The target is a phage gp6-like head-tail connector protein.

Target sequence: MMKEEVILELLKLQLGISTSIRDKILKSKIKSSISELKNVQGLKLNPERSDHVDFVVDYAAYRYKSGDVENMPRHLQWRLHNLIMGGAQ

Starting nanobody, numbered sequentially along the chain: EVQLQASGGGLVQAGGSLRLSCAASGRTSSIYDMAWFRQAPGKEREFVTAIDLDRGSTSYTDSVKGRFTISRDNAKNTVYLEMNSLKPEDTAVYYCATTSRDSVFSLSNEKSYAYWGQGTQVTVSS

The predicted pose of the binder on its target:
Amino acid sequence: MMKEEVILELLKLQLGISTSIRDKILKSKIKSSISELKNVQGLKLNPERSDHVDFVVDYAAYRYKSGDVENMPRHLQWRLHNLIMGGAQ
Amino acid sequence: EVQLQASGGGLVQAGGSLRLSCAASGRTSSIYDMAWFRQAPGKEREFVTAIDLDRGSTSYTDSVKGRFTISRDNAKNTVYLEMNSLKPEDTAVYYCATTSRDSVFSLSNEKSYAYWGQGTQVTVSS
Repeated sequence: MMKEEVILELLKLQLGISTSIRDKILKSKIKSSISELKNVQGLKLNPERSDHVDFVVDYAAYRYKSGDVENMPRHLQWRLHNLIMGGAQ
Repeated sequence: EVQLQASGGGLVQAGGSLRLSCAASGRTSSIYDMAWFRQAPGKEREFVTAIDLDRGSTSYTDSVKGRFTISRDNAKNTVYLEMNSLKPEDTAVYYCATTSRDSVFSLSNEKSYAYWGQGTQVTVSS
């Protein structure tokens, strides 16, 4: 089980957000990102894997900044691919 | 707008080698990742390998690691698949494909690819 409170802390650090005003929307992005990665992309998320946690944070940050546009940047697509193919073991 | 031509398949004995080629033509400025998929008789098409044409980064499915090597020749708009130590399980039609800009899927998902070659048959006898 991914620890959403830890991910929220990391996400806020990455985005440079120090207040709690945006926590509701950030938590929503975290939850939807975890759901997509598990249920659509087939990534077996492991909370003990720092590369999985880092990817969730980076992906949620992307979705927050971009307003959930319909495509994934190539660098995230390749990172996701590599996590699915080899790093998920 | 992009046409892919796969070639180099054939019949080979187990332990043998083959080199597949995938030549791209048309609007080649719009391609940036290429992959090989394969489909064995009675099975779903599966991801084999991909290459980032700009950086040269590669990825392989576990069953081919150490045996297959993907490479590129960007001057010829061509990628190659060197297949060594072939096994009967490698028997399949091999397809090359290139990514779509609008994909939201990983490189192992067929939905990431907009353009596909016709395929080339590889048969490995025991």

Every structure and binding effect described here is computed, not measured.

## Variant 1: L107→G

Binder L107, in CDR3, packs against the target's Q77, W78 and H81. Is L107→G enhancing, neutral or detrimental for affinity?

Prediction: Strongly detrimental. The variant cannot be placed reliably on the target. Glycine removes the side chain and loosens the backbone, probably costing a hydrophobic anchor.

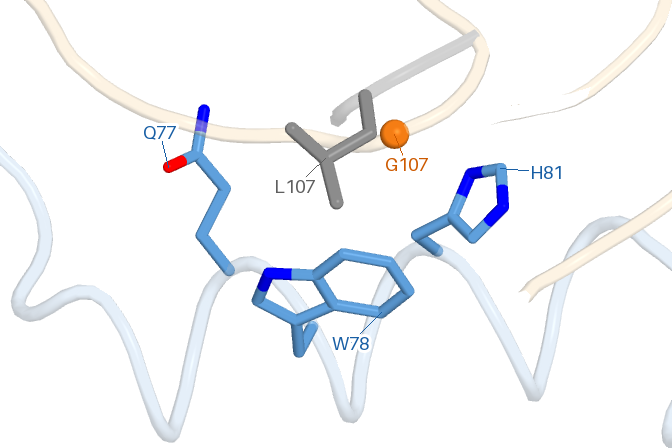
L107→G laid onto the parent's pose near Q77, W78 and H81, with the old side chain gray, the new one orange and target residues blue. The close-ups each come from a single predicted structure, whose polar contacts are dashed; the text goes by what most predictions agree on, which may be fewer bonds.

## Variant 2: S59→A + L107→R

Binder S59, in CDR2, hydrogen-bonds to and packs against target H81, which L107 also touches. Does S59→A + L107→R compromise recognition?

Prediction: Yes, severely. No dependable binding geometry emerges. Alanine lacks serine's hydroxyl, and arginine brings charge to a site suited to leucine, so either could be responsible.

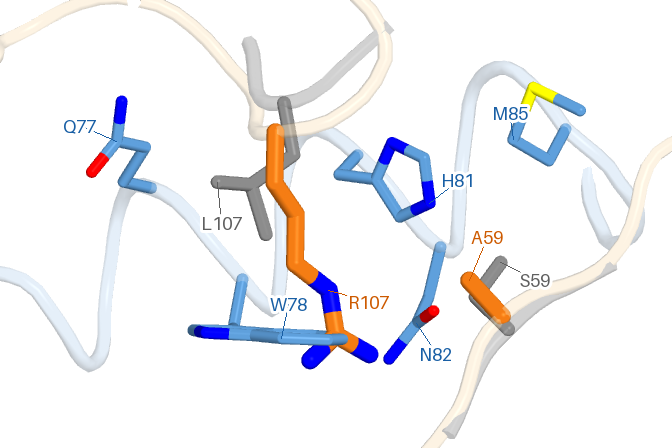
S59→A + L107→R laid onto the parent's pose near target Q77, W78 and H81.

## Variant 3: S59→Y + S108→A

Binder S59 bonds to target H81 through a hydrogen bond, and S108 in CDR3 makes another through its backbone. Any binding benefit from S59→Y + S108→A?

Prediction: None, the pair is a liability. The pose becomes uncertain. Alanine can still make a backbone bond, so the bulky tyrosine is the likelier cause.

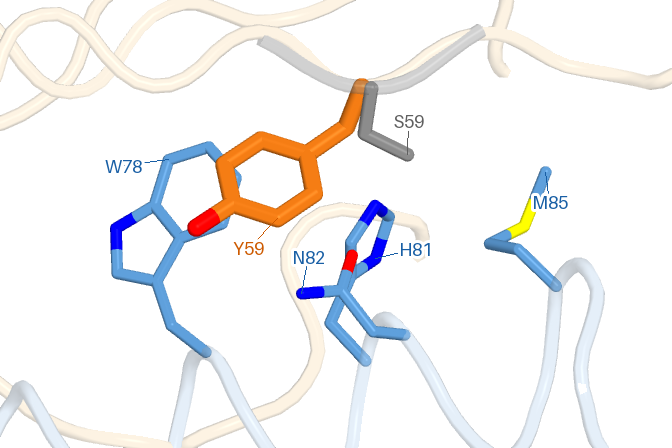
S59→Y, from the double swap, laid onto the parent's pose near target W78, H81 and M85.

## Variant 4: S59→F

Here only binder S59, the small polar partner of target H81, changes. Does S59→F favour or disfavour binding?

Prediction: It strongly disfavours binding. Again no trustworthy complex forms. Phenylalanine cannot replace the hydroxyl's hydrogen bond, and its ring may crowd the target helix.

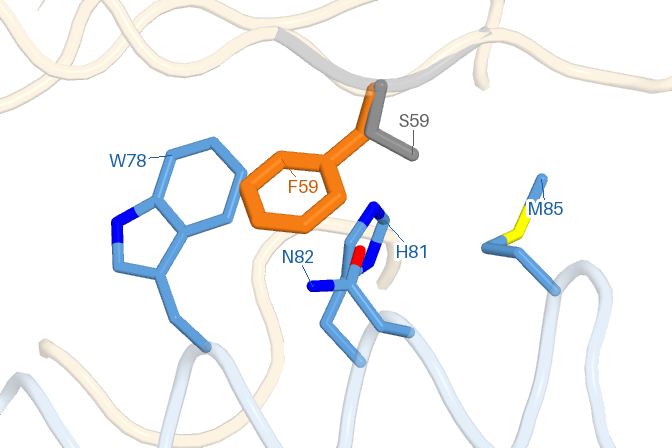
S59→F laid onto the parent's pose near target W78, H81 and M85.

## Variant 5: I51→V

Binder I51, in CDR2, only grazes target W78. Would the I51→V variant outcompete the parent sequence?

Prediction: Plausibly not; they look evenly matched. Valine grazes W78 too, so the lost carbon seems to matter little. The parent sequence keeps I51.

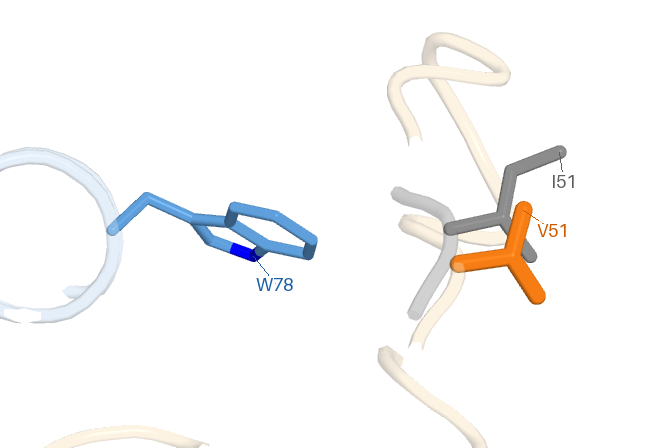
I51→V beside target W78.

## Variant 6: V104→Y

Binder V104, in CDR3, rests against target E70 and N71 and makes a backbone hydrogen bond to Q41. Does binding drop with V104→Y?

Prediction: No, it climbs. Tyrosine keeps those contacts, adds packing against target E36 and V40, and hydrogen-bonds to E36. Its length and polar tip apparently reach a helix surface that valine's side chain cannot. Y104 joins the parent sequence.

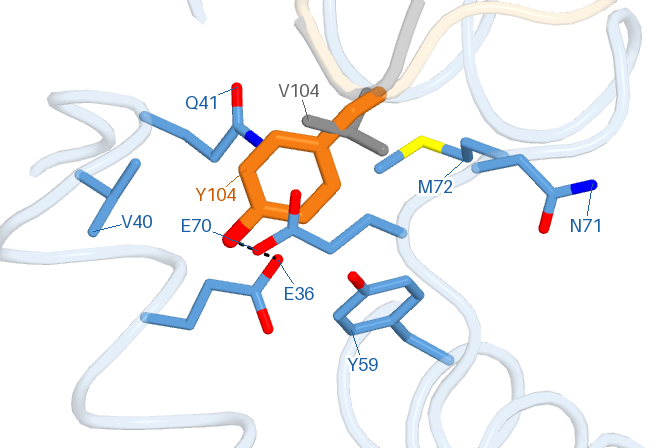
V104→Y among target E36, V40, Q41, E70 and N71.

## Variant 7: S59→G + S106→L

Binder S59 hydrogen-bonds to target H81, while S106 in CDR3 lies against L80 and H81. How would you classify the effect of S59→G + S106→L on affinity?

Prediction: Strongly detrimental. The binder has no convincing placement. Glycine gives up a hydrogen bond and leucine adds bulk against the helix, and this variant cannot separate the two.

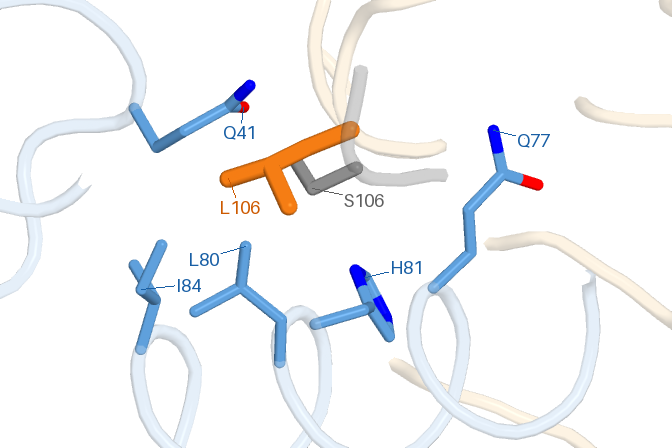
S106→L, from the double swap, near target L80, H81 and I84.

## Variant 8: D52→F + D102→F

Binder D52, in CDR2, forms a salt bridge with target R74 and packs against W78. D102, in CDR3, touches target M72 and P73. Is recognition compromised by D52→F + D102→F?

Prediction: Yes, badly. The modelled complex is unreliable. Losing the salt bridge is a plausible cause, though either ring might also fit poorly.

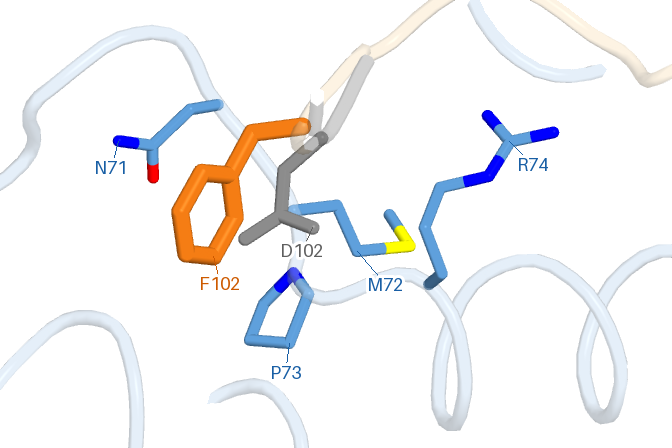
D102→F, from the double swap, near target M72, P73 and R74.

## Variant 9: S103→N + S112→Y

In CDR3, binder S103 shares a backbone-to-backbone hydrogen bond with target M72, and S112 just brushes Q77. Is there anything to gain from S103→N + S112→Y?

Prediction: No, it is a heavy liability. No clear binding mode results, and the parent's contacts do not explain why or show which swap matters.

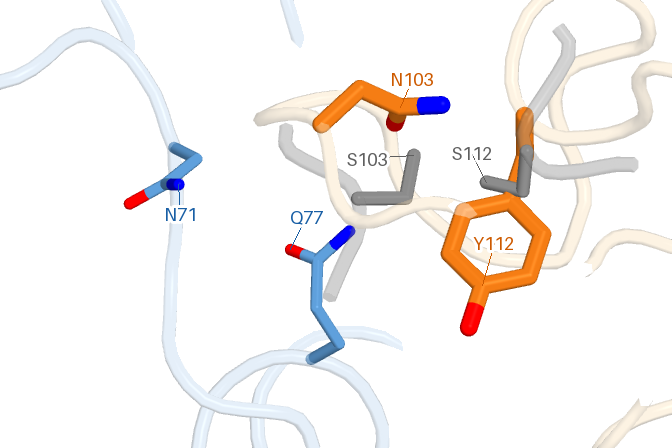
S103→N + S112→Y near target N71 and Q77.

## Variant 10: S108→A

Binder S108 hydrogen-bonds to target H81 through its backbone. Taken alone, does S108→A favour binding or disfavour it?

Prediction: It does neither. Alanine preserves the backbone bond, so the hydroxyl appears dispensable. This points to S59→Y as the trouble in variant 3. The parent sequence retains S108.

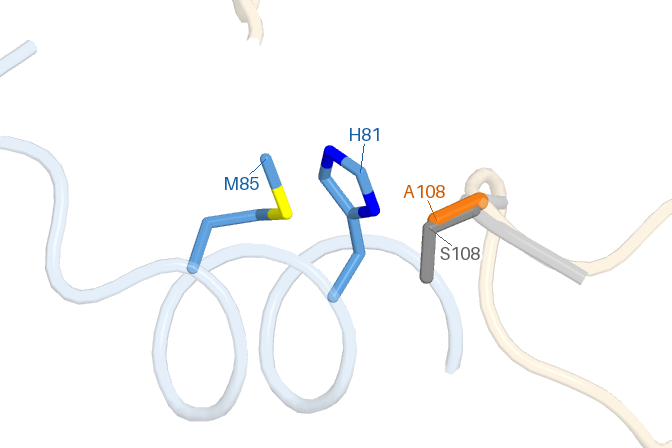
S108→A beside target H81 and M85.

## Variant 11: S106→L

Binder S106 sits against target L80 and H81. Would a variant carrying only S106→L outcompete the parent sequence?

Prediction: No, it would plausibly lose by a wide margin. Its position on the target is unresolved. A hydrophobic neighbour like L80 may look inviting, but there is probably no room for leucine. This swap could account for variant 7, leaving the effect of S59→G unknown.

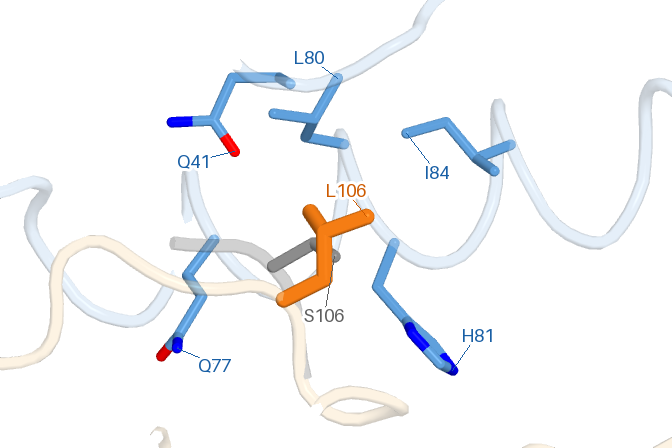
S106→L near target L80, H81 and I84.

## Variant 12: S103→R

Binder S103 holds target M72 by a bond between their backbones, close to the positively charged target R74. Judge S103→R: does binding drop?

Prediction: No, it climbs sharply. Arginine keeps the backbone bond, packs against target M72, R74 and Q77, and hydrogen-bonds to Q77. Binder L107 also gains a backbone bond to target H81. These additions seem to outweigh any repulsion from R74, perhaps because nearby binder aspartates offset the charge. R103 joins Y104 in the parent sequence.

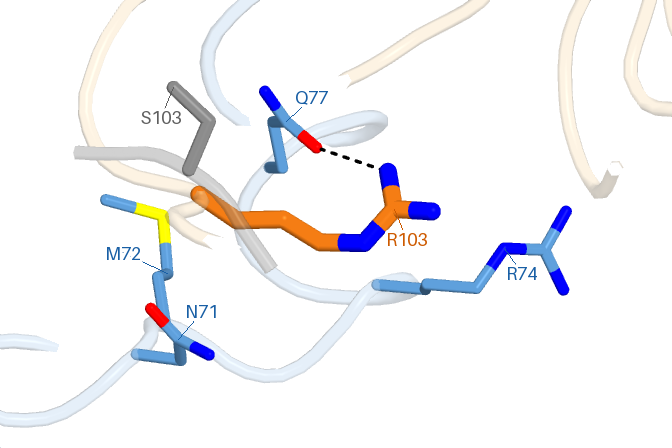
S103→R among target M72, R74 and Q77.

## Variant 13: Y104→W + S108→D

Binder Y104 now packs against target E36, V40 and Q41, hydrogen-bonding to E36 and, through its backbone, to Q41. S108 has its backbone bond to target H81. Is Y104→W + S108→D enhancing, neutral or detrimental?

Prediction: Strongly detrimental. Tryptophan still touches E36 but loses the hydrogen bond there and the V40 contact, turning toward target E70, N71 and M72 and bonding to the E70 backbone. D108 keeps its bond and packs against H81 and M85. Binder S106 gains a backbone bond to Q41, while R103 loses its own to M72. The new contacts apparently do not repay the losses, though neither swap is isolated.

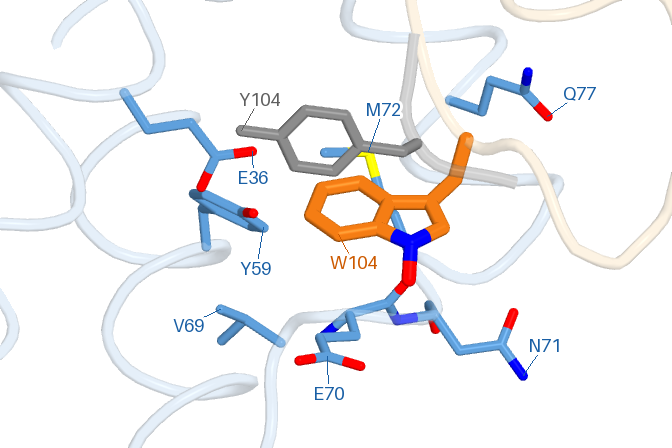
Y104→W, from the double swap, among target E36, E70, N71 and M72.

## Variant 14: A50→F

Binder A50, in CDR2, packs against target W78. Does A50→F compromise recognition?

Prediction: Yes, severely. No credible pose remains. Two aromatic rings can pack well together, but alanine's methyl already reaches W78, so phenylalanine probably takes space the tryptophan needs.

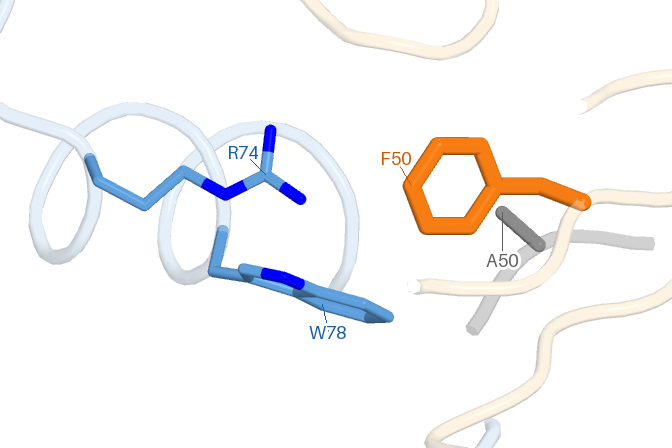
A50→F near target R74 and W78.

## Variant 15: L107→I

Binder L107 packs against target Q77, W78 and H81, with a backbone bond to H81. Any binding benefit from L107→I?

Prediction: None, it is a major liability. The binder's placement becomes doubtful. Isoleucine matches leucine in size but branches nearer the backbone, which suggests that shape matters here as well as hydrophobicity.

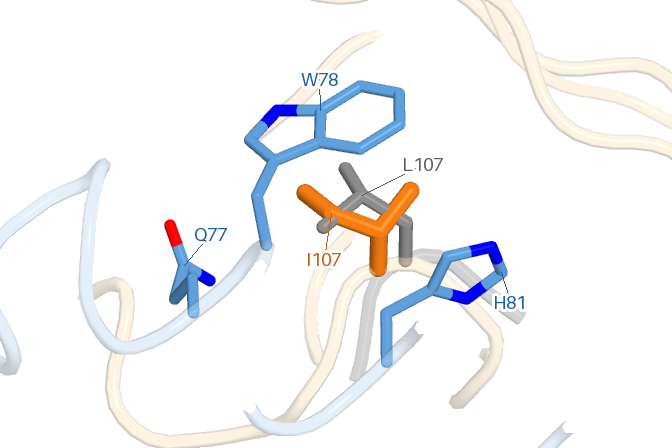
L107→I near target Q77, W78 and H81.

## Variant 16: D33→S + D102→N

Binder D33, in CDR1, makes a salt bridge with target R74 and both hydrogen-bonds to and packs against W78. D102 now only skims target N71. Does D33→S + D102→N favour or disfavour binding?

Prediction: It strongly disfavours binding. S33 hardly reaches W78, and target R74 also loses its salt bridge to binder D52 and its bond to the Y32 backbone. New contacts appear: N102 and the R103 backbone with target E70, Y104 with V69, and S59 with W78. The broken network around R74 is the likely cost, implicating D33→S without isolating it.

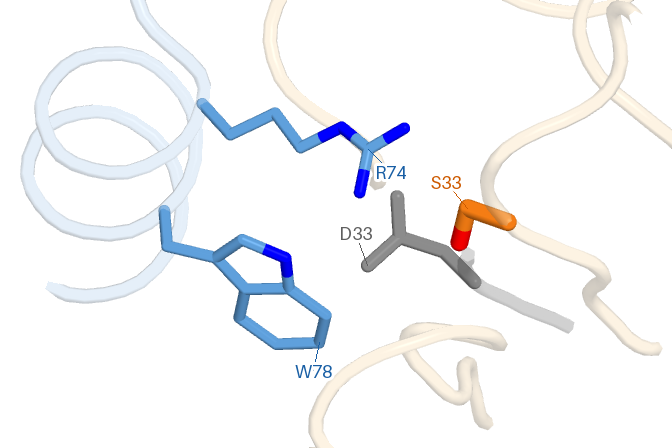
D33→S, from the double swap, near target R74 and W78.

## Variant 17: L107→V

Binder L107 lies across target Q77, W78 and H81. Would L107→V outcompete the parent sequence?

Prediction: No, it would plausibly fall far behind. The complex cannot be modelled with confidence. Valine is shorter and branches early, like isoleucine. Together with the glycine and arginine variants, this suggests a site closely fitted to leucine.

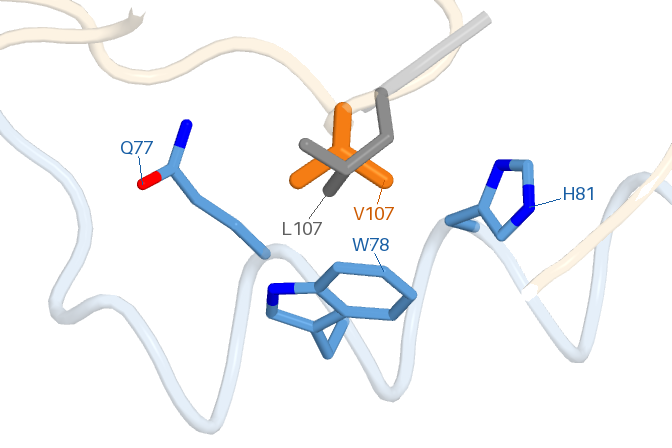
L107→V near target Q77, W78 and H81.

## Variant 18: R103→T + Y104→V

Binder R103 touches target M72, R74 and Q77, and Y104 reaches E36, V40 and Q41. Does binding drop with R103→T + Y104→V?

Prediction: Yes, steeply. T103 keeps only the backbone bond to M72, and V104 returns to E70 and N71, retaining its backbone bond to Q41. Binder S106 gains contacts with target Q41 and L80, but L107 loses its backbone bond to H81. The short side chains probably cannot reach far enough to bond with E36 and Q77.

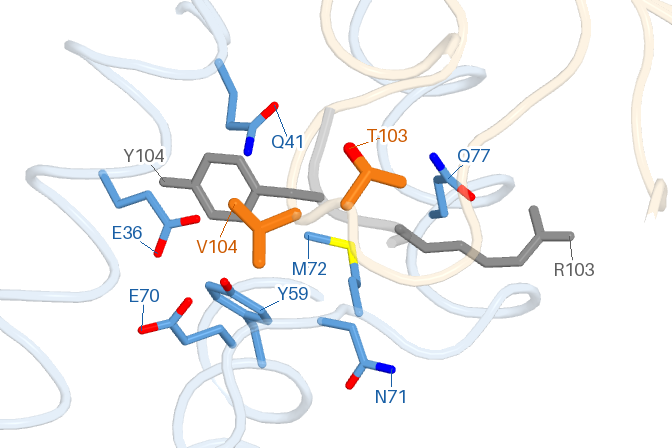
R103→T + Y104→V near target E36, Q41, M72 and Q77.

## Variant 19: Y32→N + R101→P

Binder Y32, in CDR1, packs against target R74 and bonds to it through the backbone. R101, in CDR3, scarcely touches target N71. How would you classify the effect of Y32→N + R101→P on affinity?

Prediction: Enhancing. N32 keeps both interactions with R74 and P101 stays marginal, so the contacts do not explain the gain. Proline might stiffen the loop, but neither swap is tested alone. Both are carried forward.

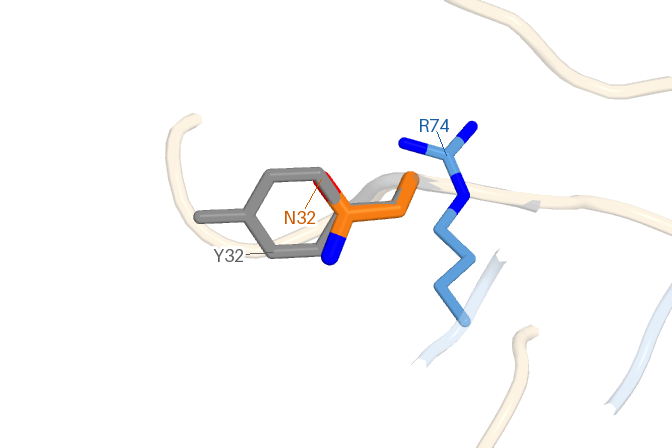
Y32→N, from the double swap, beside target R74.

## What the target wants

The best design carries Y32→N + R101→P + S103→R + V104→Y. It is predicted to bind far better than the starting nanobody, with a confidently modelled interface.

Final sequence: EVQLQASGGGLVQAGGSLRLSCAASGRTSSINDMAWFRQAPGKEREFVTAIDLDRGSTSYTDSVKGRFTISRDNAKNTVYLEMNSLKPEDTAVYYCATTSPDRYFSLSNEKSYAYWGQGTQVTVSS

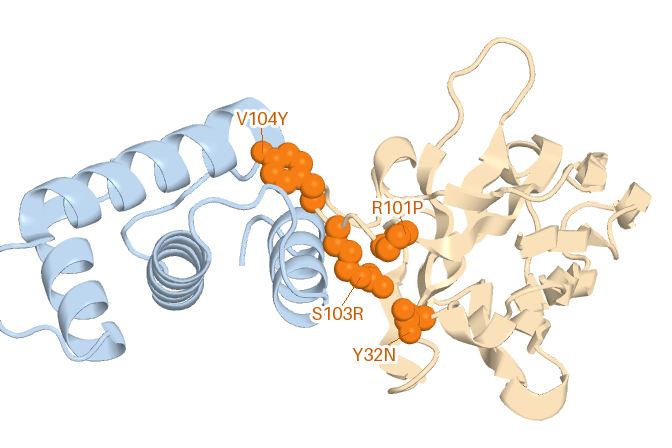
The final complex, with the target pale blue, the binder pale orange and the side chains that differ from the start as orange spheres.

The predictions favour a binder built around target R74, Q77, W78 and H81. Aspartates at binder positions 33, 52 and 54 form salt bridges with R74. Leucine at 107 covers Q77, W78 and H81, with a small alanine at 50 against W78, small polar serines at 59 and 106 against H81, and framework F47 against H81 and M85.

Predicted gains come from long side chains with polar tips in CDR3: arginine at 103 reaching target Q77, and tyrosine at 104 reaching E36 and V40. Asparagine at 32 and proline at 101 are favoured as a pair. Valine at 51 and alanine at 108 are tolerated without benefit.

The predictions argue against bulk at binder positions 50, 59 and 106, and against replacing L107, even with a close relative. On the less direct evidence of double swaps, they also discourage removing the aspartates at 33 and 52, shortening 103 and 104, or combining tryptophan at 104 with aspartate at 108.